# Antibody Fv substitutions against a Streptomyces MafI family immunity protein

Target, a MafI family immunity protein (possibly a single domain): MTVDREALQASWNQTRGHLEAARAHLAGLPDIDLSATLEVLAHDELELAFDCLAELGDDLDLPLSFWKYLDRAAREMRLYSDALHKPHLTAADLCLRHIAAASEQE

Starting Fv (heavy chain H: and light chain L:, each numbered sequentially; unprefixed residues are the target's): VH: QVQLVQSGAEVKKPGSSVKVSCEASGVTSNDAIVSWVRQAPGQGLEWMGGILLYYGTPNYAQKFQGRVTITADGLTSTVYMELSRLRSEDTAVYFCARVDFDDVDVDPLKLIWGQGTMVTVSA VL: DIQMTQSPSSLSASVGDRVTITCRASQSIFNALNWYQQKPGKAPSLLIFSASLLASGVPSRFSGSGSGTDFTLTISSLQPEDFATYYCQQTLTAPWTFGQGTKVEIK

Here is the predicted structure of the unmutated complex.
Amino acid sequence: MTVDREALQASWNQTRGHLEAARAHLAGLPDIDLSATLEVLAHDELELAFDCLAELGDDLDLPLSFWKYLDRAAREMRLYSDALHKPHLTAADLCLRHIAAASEQE
Amino acid sequence: QVQLVQSGAEVKKPGSSVKVSCEASGVTSNDAIVSWVRQAPGQGLEWMGGILLYYGTPNYAQKFQGRVTITADGLTSTVYMELSRLRSEDTAVYFCARVDFDDVDVDPLKLIWGQGTMVTVSA
Amino acid sequence: DIQMTQSPSSLSASVGDRVTITCRASQSIFNALNWYQQKPGKAPSLLIFSASLLASGVPSRFSGSGSGTDFTLTISSLQPEDFATYYCQQTLTAPWTFGQGTKVEIK
């Protein structure tokens, strides 16, 4: 089975795009150290970038769109449904909780 | 379709102030970042400052600190940039640029620009 | 402040040519770099964000590469509508400085 490289690259670019949009929410906020997040993004360590962003965001007052971008990235990377390895469960759980909380405010 | 419409051209005397508006149409939220960028005739782009609309928090380039004020009116979806103590070297086209986050499923980083506002400072 | 230096400042090219524009940051900006196209009398438009991600609606002949301090915008086959001035911008830390621009002209 041959993986379609154009479709795979488009999927990675879409995921990186969502993570970069989440990161953009943190631009201009004071006293935030983005160095670890930027490093992992620059090396296409997208699952680690998700972890970094979720943990940073949990301590901040951010709009729902931040968490929706993370949710899209998590779905694309299958972070909610991959039961084989659980290194991202804490960050995934944070993301789901923030989305659920915002929906109840409607 | 979000569109940015800026106020019209202005001619100003040195020492005065100018306030340029940037009105967004087609938006429903303050989940956005707005930047102001200027371009002197024949020159490149220069970032002046911006505002994180969710918080209402402006950020300014050091070069303009103390002369520029960026504010927002959420009721009219309009962002303002005011530049004081104008000098002839402030003659430029002033652009607003907006990143909207409320269209998560379509475009992760949708950046749009206003049409520009010419400000001429002459005695 | 982070200085952004573009090269060349101008170039002449023909339709169909491969065009390469470079941008160098005075310090590492990781992948925090955007590329813009600007036509005379118009506002800029976003081509590339985060060094290599193509903005929505931008033709695939545009591509971006690089990280750290050295970045490249490539137009694989220049089209008549691509004659414009191109700018890079670092988006790591304020002030979010632009390069001085590269004008692409008809040969």
């Amino acid at each position: 089975m041959t993986v379609d490289r154009e479709a795979l690259q488009a999927s990675w670019n879409q995921t990186r795009g969502h993570l970069e949009a989440a990161r953009a929410h943190l631009a201009g906020l004071p006293d935030i150290d983005l160095s670890a997040t930027l490093e992992v993004l620059a090396h296409d360590e997208l699952e680690l970038a998700f972890d970094c962003l979720a943990e940073l965001g949990d301590d901040l007052d951010l709009p729902l769109s931040f968490w929706k971008y993370l949710d899209r990235a998590a779905r694309e990377m299958r972070l909610y449904s991959d039961a084989l390895h659980k290194p991202h469960l804490t960050a995934a759980d944070l993301c789901l909780r923030h989305i659920a909380a915002a929906s109840e405010q409607e | 379709q979000v569109q940015l419409v800026q106020s019209g051209a202005e001619v100003k005397k040195p020492g005065s102030s100018v306030k340029v508006s940037c009105e967004a149409s087609g938006v429903t939220s303050n989940d956005a970042i707005v930047s102001w960028v200027r371009q002197a005739p024949g020159q490149g782009l220069e970032w002046m400052g911006g505002i994180l609309l969710y918080y209402g928090t402006p950020n300014y380039a050091q070069k303009f600190q103390g002369r520029v004020t960026i504010t927002a009116d959420g009721l009219t979806s309009t962002v303002y940039m005011e530049l004081s103590r104008l000098r002839s070297e402030d003659t430029a086209v002033y652009f607003c640029a907006r990143v909207d986050f409320d269209d998560v499923d379509v475009d992760p980083l949708k950046l749009i620009w206003g049409q520009g506002t010419m400000v001429t400072v002459s005695a | 402040d982070i200085q952004m230096t573009q090269s060349p400042s101008s170039l002449s090219a023909s339709v169909g040519d491969r065009v390469t524009i470079t941008c160098r940051a005075s310090q590492s900006i990781f992948n925090a770099l955007n590329w813009y196209q600007q036509k005379p009398g118009k506002a800029p438009s976003l081509l590339i964000f985060s060094a290599s991600l193509l903005a929505s609606g931008v033709p695939s002949r545009f591509s971006g590469s690089g990280s750290g301090t050295d970045f490249t915008l490539t137009i694989s086959s220049l089209q008549p509508e691509d004659f414009a001035t191109y700018y890079c911008q670092q988006t790591l830390t304020a002030p979010w400085t632009f390069g001085q621009g590269t004008k692409v002209e008809i040969k």

Every structure and binding outcome here was computed, and nothing was measured.

## Design 1

H:Asn59Thr with L:Ser50Asn gave a large predicted loss of affinity. In CDR-L2, L:Ser50 had hydrogen-bonded to Glu20 and rested against it, while H:Asn59 only grazed Gly28. The larger asparagine may have fitted poorly against that helix, but no reliable pose emerged to check this.

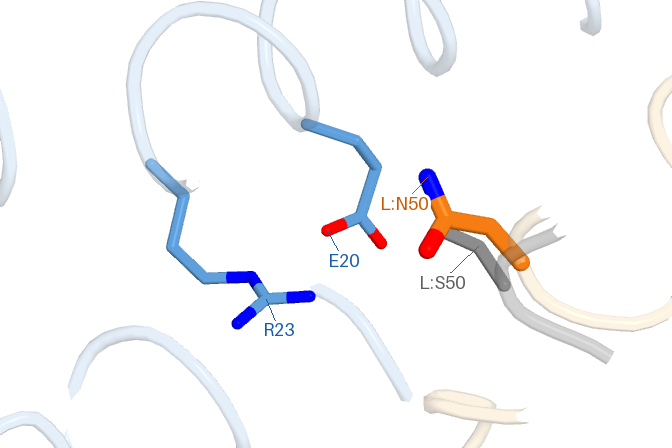
L:Ser50Asn beside Glu20 and Arg23, with the old side chain gray, the new one orange and target residues blue. The close-ups each come from a single predicted structure, whose polar contacts are dashed; the discussion ignores those that don't recur across predictions.

## Design 2

For H:Tyr54Glu with L:Phe30Tyr, we'd expect much weaker binding than the starting design's. H:Tyr54 in CDR-H2 had covered the Asp61–Pro63 loop and hydrogen-bonded to Asp61, and L:Phe30 had lain against Leu38 and Glu39. The pose was again uncertain, though replacing a ring with a negative charge beside Asp61 was a plausible culprit.

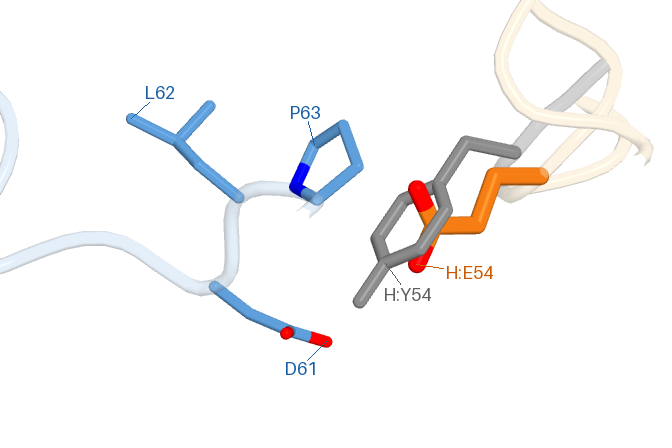
H:Tyr54Glu laid onto the earlier pose, near Asp61, Leu62 and Pro63.

## Design 3

On this prediction, H:Leu52Asn with L:Asn31Ser made binding stronger. The new serine in CDR-L1 exchanged a hydrogen bond to Glu20 for one to Arg16 and packed against Ala42. L:Ser50 also bonded to Arg16, suggesting that small hydroxyl side chains suited this polar patch. H:52 made only glancing contacts before and after. This pair became the current lead.

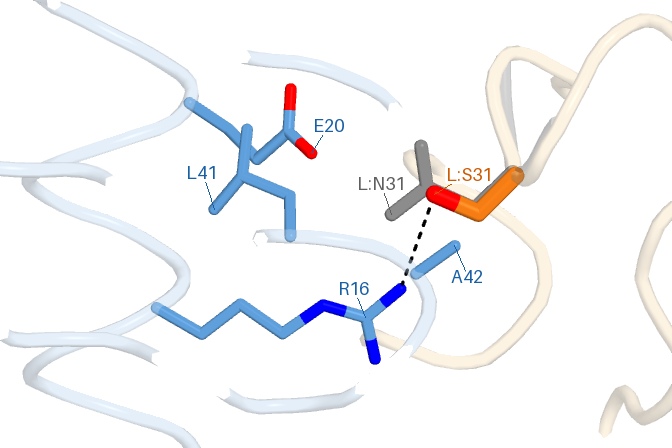
L:Asn31Ser among Arg16, Glu20, Leu41 and Ala42.

## Design 4

With H:Phe101Leu and H:Asp105Glu in CDR-H3, the Fv bound more loosely in the model. Leucine kept Ala24 and His25 and gained a backbone hydrogen bond to Ser65, but lost the ring's contact with Tyr69. Glutamate preserved the charge at H:105, yet not the salt bridge to Arg72. H:Pro108's backbone bond to Tyr69 also disappeared.

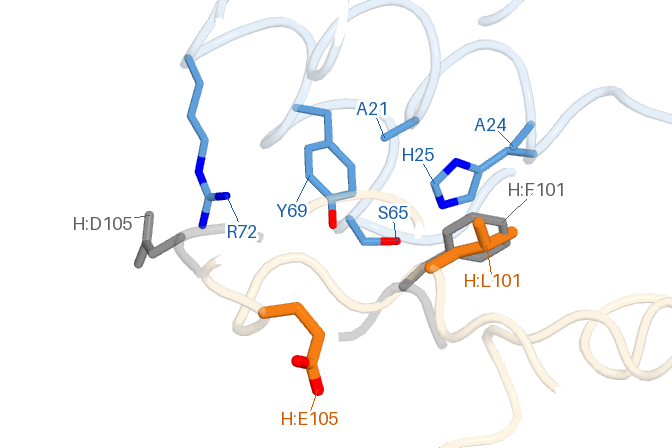
H:Phe101Leu and H:Asp105Glu near Ala24, His25, Ser65, Tyr69 and Arg72.

## Design 5

With H:Phe101Ile and L:Phe49Ala, predicted affinity decreased sharply. This removed the ring that spanned Ala24, His25 and Tyr69, along with the framework ring lying on Gly17. Glycine leaves a helix surface open for a flat side chain, which alanine probably couldn't cover. No trustworthy pose was available to separate the effects.

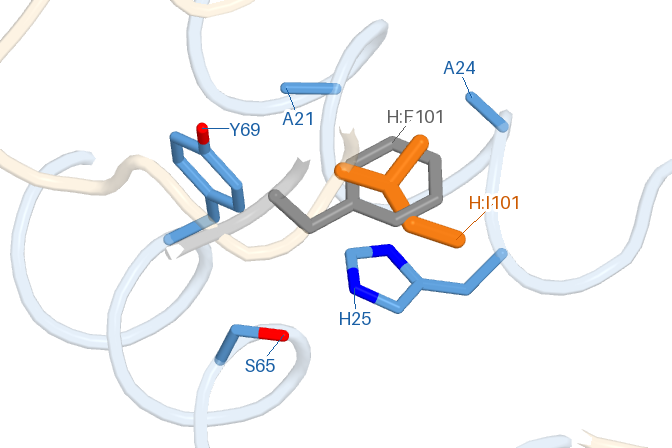
H:Phe101Ile near Ala24, His25 and Tyr69.

## Design 6

H:Tyr55Phe with H:Val106Asp produced a predicted gain of affinity. Without its hydroxyl, H:55 lost a hydrogen bond to Asp61's backbone but added hydrophobic Leu62 to its contacts with Leu29 and Asp61. H:Val106 had had no stable partner, whereas aspartate hydrogen-bonded to Gln14 and formed a salt bridge with Arg72. Either could have helped, and both entered the current lead.

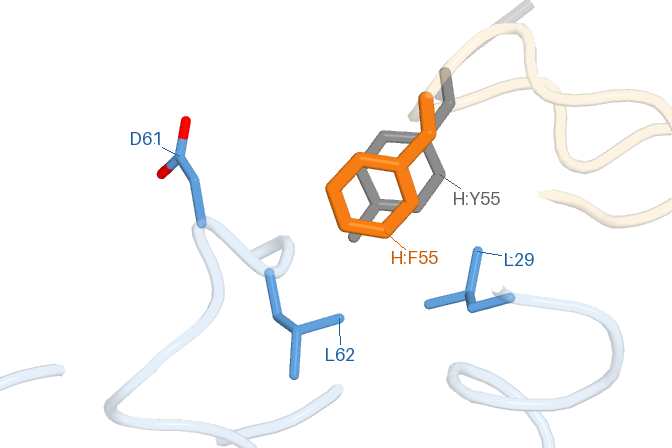
H:Tyr55Phe against Leu29, Asp61 and Leu62.

## Design 7

For H:Tyr54Trp with H:Asp105Ala, expected binding was on par with the current lead's. Tryptophan reproduced tyrosine's packing on Leu62 and Pro63 and its bond to Asp61's backbone. H:105 switched its backbone hydrogen bond from His18 to Arg72. Its charge seemed dispensable here, perhaps because H:Asp106 already paired with that arginine.

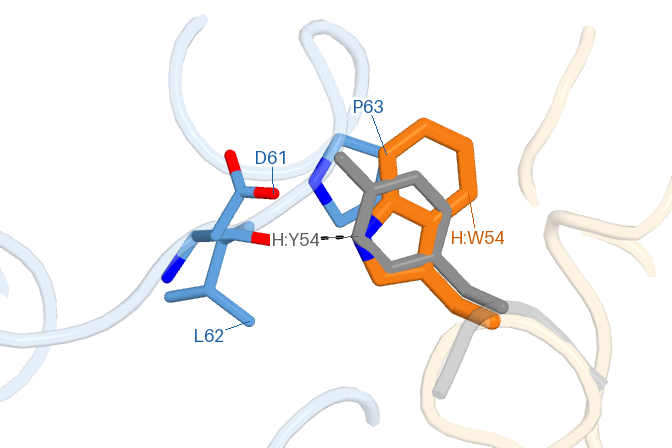
H:Tyr54Trp against Asp61, Leu62 and Pro63.

## Design 8

The prediction for H:Ile33Phe with H:Tyr54Leu was much weaker binding. Leucine held only Pro63, giving up Leu62 and the bond to Asp61's backbone, and neighboring H:Phe55 lost Asp61 too. The bulkier H:Phe33 in CDR-H1 merely brushed Ala27. The loop probably needed a broad ring at H:54, although H:33 may have contributed.

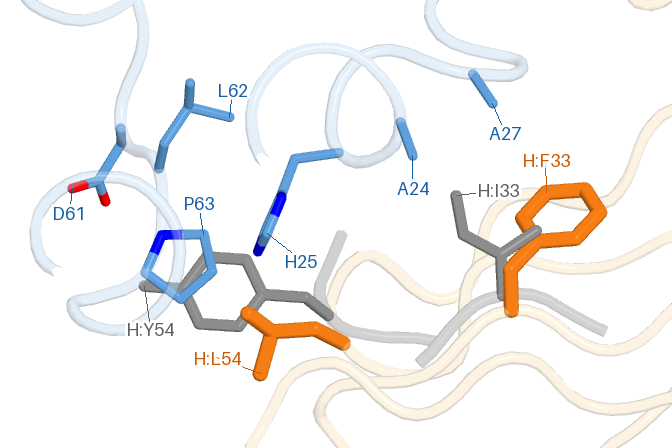
H:Tyr54Leu and H:Ile33Phe near His25, Ala27 and the Asp61–Pro63 loop.

## Design 9

Once H:Asp106Val and L:Ser31Asn were introduced, the modelled Fv held the target more loosely. Both restored starting residues. Valine lost Gln14 and Arg72, though H:Asp105 took over the salt bridge, and asparagine regained Glu20 while keeping Ala42. At least one of the two earlier substitutions therefore seemed to matter.

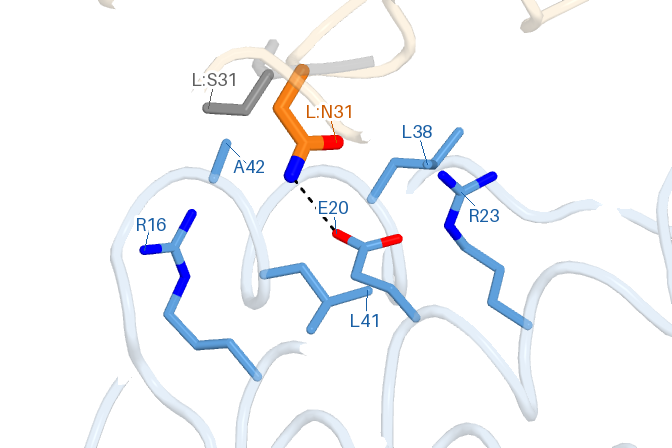
L:Ser31Asn near Arg16, Glu20 and Ala42.

## Design 10

With H:Phe101Met and H:Val104Ile, affinity was predicted to decrease. Methionine retained Ala24 and His25, but isoleucine lost valine's steady packing against Ser65, Lys68 and Tyr69. One extra carbon may have been too much for that helical surface, and new contacts elsewhere apparently didn't compensate.

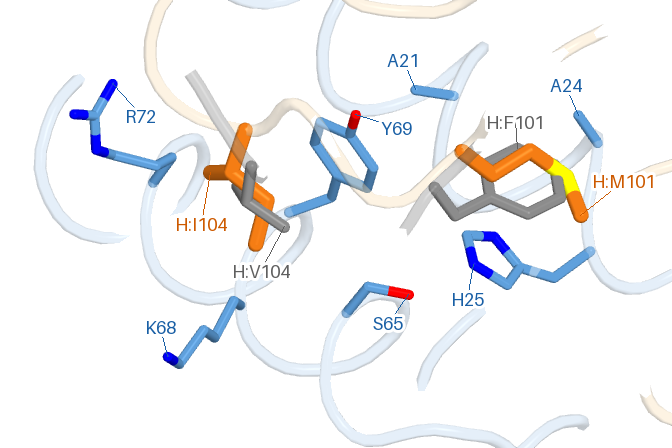
H:Phe101Met and H:Val104Ile near Ala24, His25, Ser65, Lys68 and Tyr69.

## Design 11

H:Phe101His with L:Ser31Ala brought a large predicted loss of affinity. Histidine kept His25 and made a backbone hydrogen bond to Ser65, but lost Ala24, while L:Ala31 still touched Ala42. A smaller, polar ring may have suited the site poorly, though these modest changes didn't fully explain the drop.

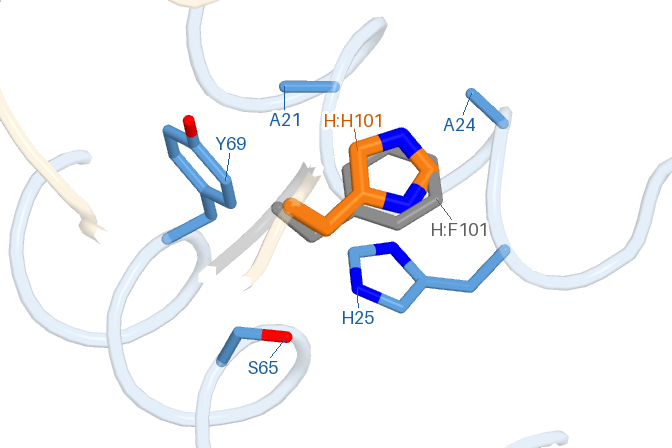
H:Phe101His near Ala24, His25 and Ser65.

## Design 12

For H:Phe101Tyr with H:Asp106Ser, we'd expect far weaker binding than the current lead's. Tyrosine kept Ala24 and His25 and also reached Tyr69, but uncharged serine held neither Gln14 nor Arg72. L:Ser31 lost Ala42 and L:Phe49 lost Gly17, hinting that the disturbance spread to the light chain.

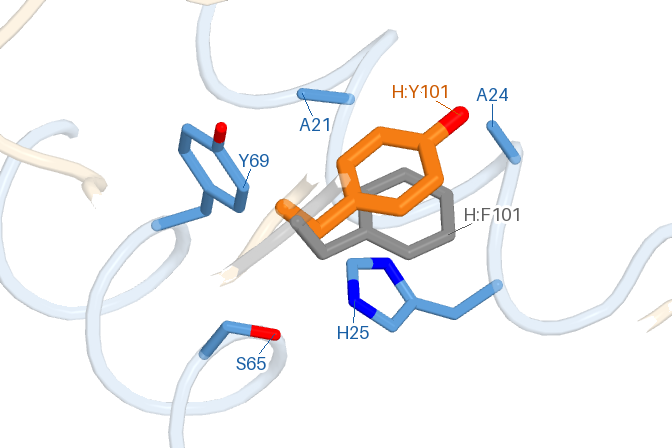
H:Phe101Tyr against Ala24, His25 and Tyr69.

## Design 13

On this prediction, H:Asp31Glu with H:Phe55Ile made little difference to binding. Glutamate kept Pro63 but lost the hydrogen bond to Ser65, and isoleucine kept Leu29 but lost Asp61 and Leu62. H:Ile33 and H:Tyr54 picked up His25, which may have offset those losses.

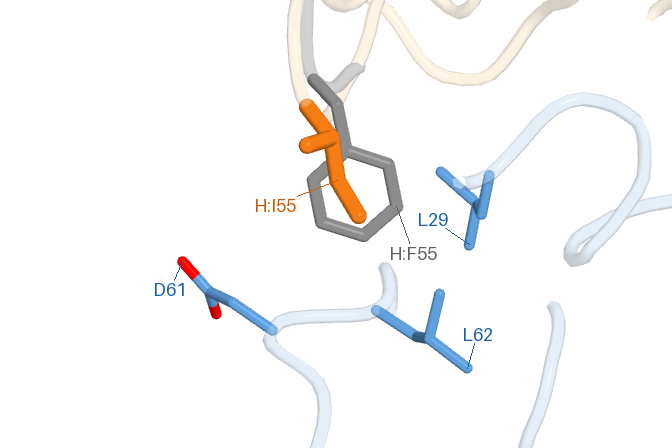
H:Phe55Ile near Leu29, Asp61 and Leu62.

## Design 14

With L:Ser31Gly and L:Leu53Asn, the Fv was predicted to bind more loosely. Glycine, lacking a side chain, hardly reached Ala42. Asparagine kept Arg16 but lost leucine's contact with Asn13, suggesting that nonpolar bulk was useful even against polar residues. The Arg72 salt bridge also shifted from H:Asp106 to H:Asp105.

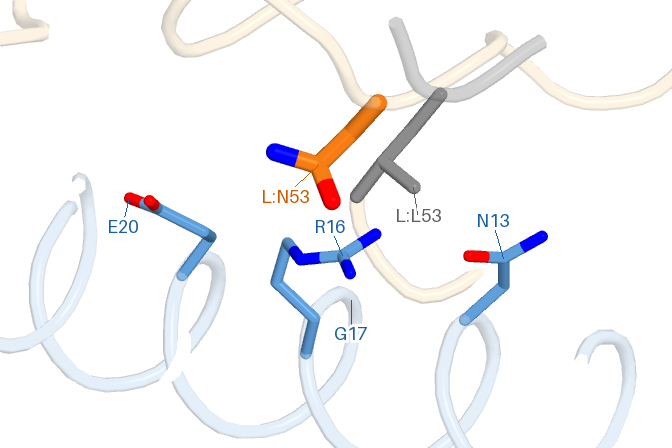
L:Leu53Asn near Asn13 and Arg16.

## Design 15

With H:Val99Leu and L:Leu92Ala, predicted affinity increased. H:Leu99 just reached Ala24, where valine had no lasting contact, while L:Ala92 in CDR-L3 largely gave up Leu38. Those contacts hardly explained a gain, so the surrounding loops may have settled better. H:Leu109 now packed against Ala21, L:Thr91's backbone bonded to Arg23, and H:Asp105 replaced H:Asp106 in the Arg72 salt bridge. This became the current lead.

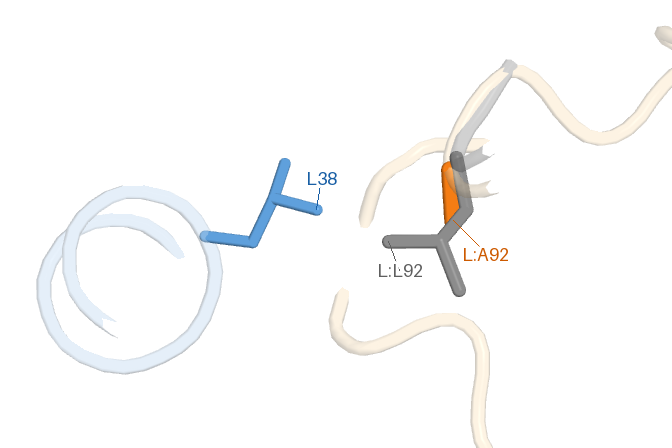
L:Leu92Ala beside Leu38.

## Design 16

H:Phe101Tyr with H:Val104Gly gave a predicted loss of affinity. Tyrosine kept His25 and Tyr69 but traded Ala24 for Ser65. Glycine gave up valine's packing along Ser65, Lys68 and Tyr69, and H:Asp105's salt bridge vanished, possibly because the loop became more flexible.

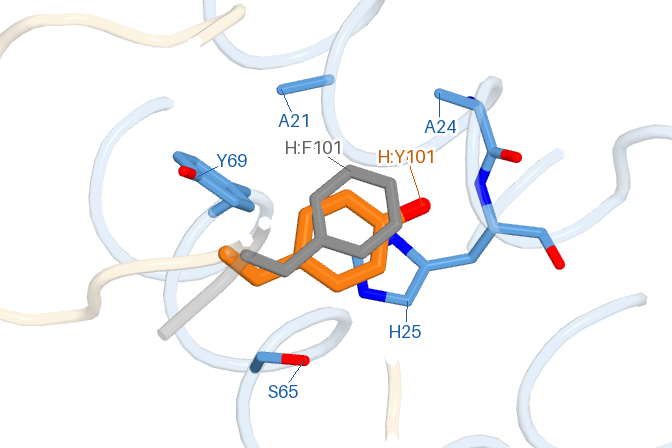
H:Phe101Tyr near Ala24, His25, Ser65 and Tyr69.

## Design 17

For H:Asp31Asn with H:Asn59Ser, we'd expect binding to match the current lead's. Asparagine preserved both the Pro63 contact and the Ser65 hydrogen bond, so charge appeared unnecessary there. H:59 stayed marginal beside Gly28. H:Asn52 gained bonds to the backbones of His25 and Ala27, while H:Asp105 lost its salt bridge.

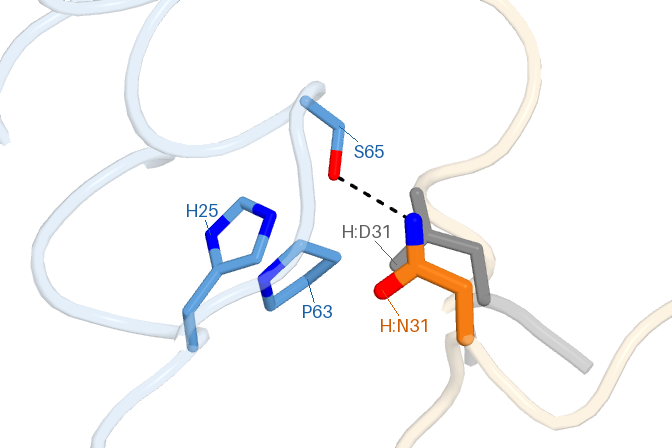
H:Asp31Asn beside Pro63 and Ser65.

## Design 18

H:Tyr54Phe with H:Pro108Asp left predicted binding about the same. Phenylalanine covered Leu62 and Pro63 as tyrosine had, suggesting that the hydroxyl was optional. Aspartate kept proline's Gly17 contact and hydrogen-bonded to His18's side chain and backbone. The cost of stripping water from a carboxylate may have cancelled that benefit.

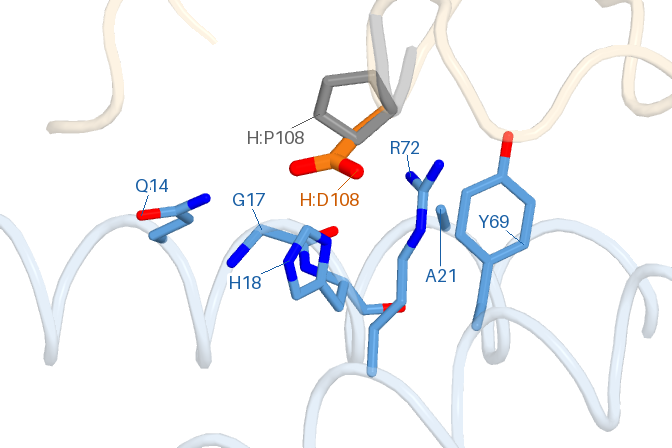
H:Pro108Asp near Gly17 and His18.

## What the predictions favored

Design 15 was the best overall, with a confidently modelled interface and far stronger predicted binding than the start. It carried H:Leu52Asn, H:Tyr55Phe, H:Val99Leu, H:Val106Asp, L:Asn31Ser and L:Leu92Ala.

Final Fv: VH: QVQLVQSGAEVKKPGSSVKVSCEASGVTSNDAIVSWVRQAPGQGLEWMGGINLYFGTPNYAQKFQGRVTITADGLTSTVYMELSRLRSEDTAVYFCARLDFDDVDDDPLKLIWGQGTMVTVSA VL: DIQMTQSPSSLSASVGDRVTITCRASQSIFSALNWYQQKPGKAPSLLIFSASLLASGVPSRFSGSGSGTDFTLTISSLQPEDFATYYCQQTATAPWTFGQGTKVEIK

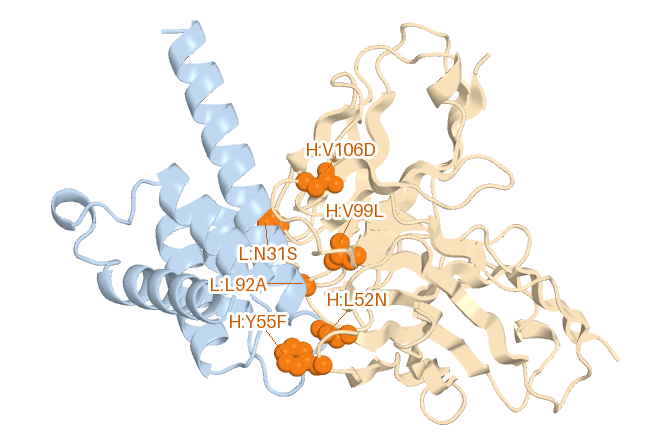
The final complex, with the target pale blue, the binder pale orange and side chains differing from the start as orange spheres.

Substitutions came in pairs, so individual preferences remained inferences. On the heavy chain, the predictions favored phenylalanine at H:101 against Ala24, His25 and Tyr69, and compact valine at H:104 against Ser65, Lys68 and Tyr69. They favored an aromatic ring at H:54 over Leu62 and Pro63, a hydrophobe at H:55 beside Leu29, and aspartate near Arg72, with H:105 and H:106 trading that salt bridge. H:31 and H:108 tolerated change.

On the light chain, they favored serines at L:31 by Ala42 and L:50 by Arg16 and Glu20, with leucine at L:53 over Asn13 and Arg16. Phenylalanine stayed at L:30 against Leu38 and Glu39, and at L:49 over Gly17. L:92 could be small.

The predictions argued against replacing H:Phe101, resizing H:Val104, removing H:Asp106, or putting an acidic or aliphatic side chain at H:54, since every design that did so was computed to bind more weakly.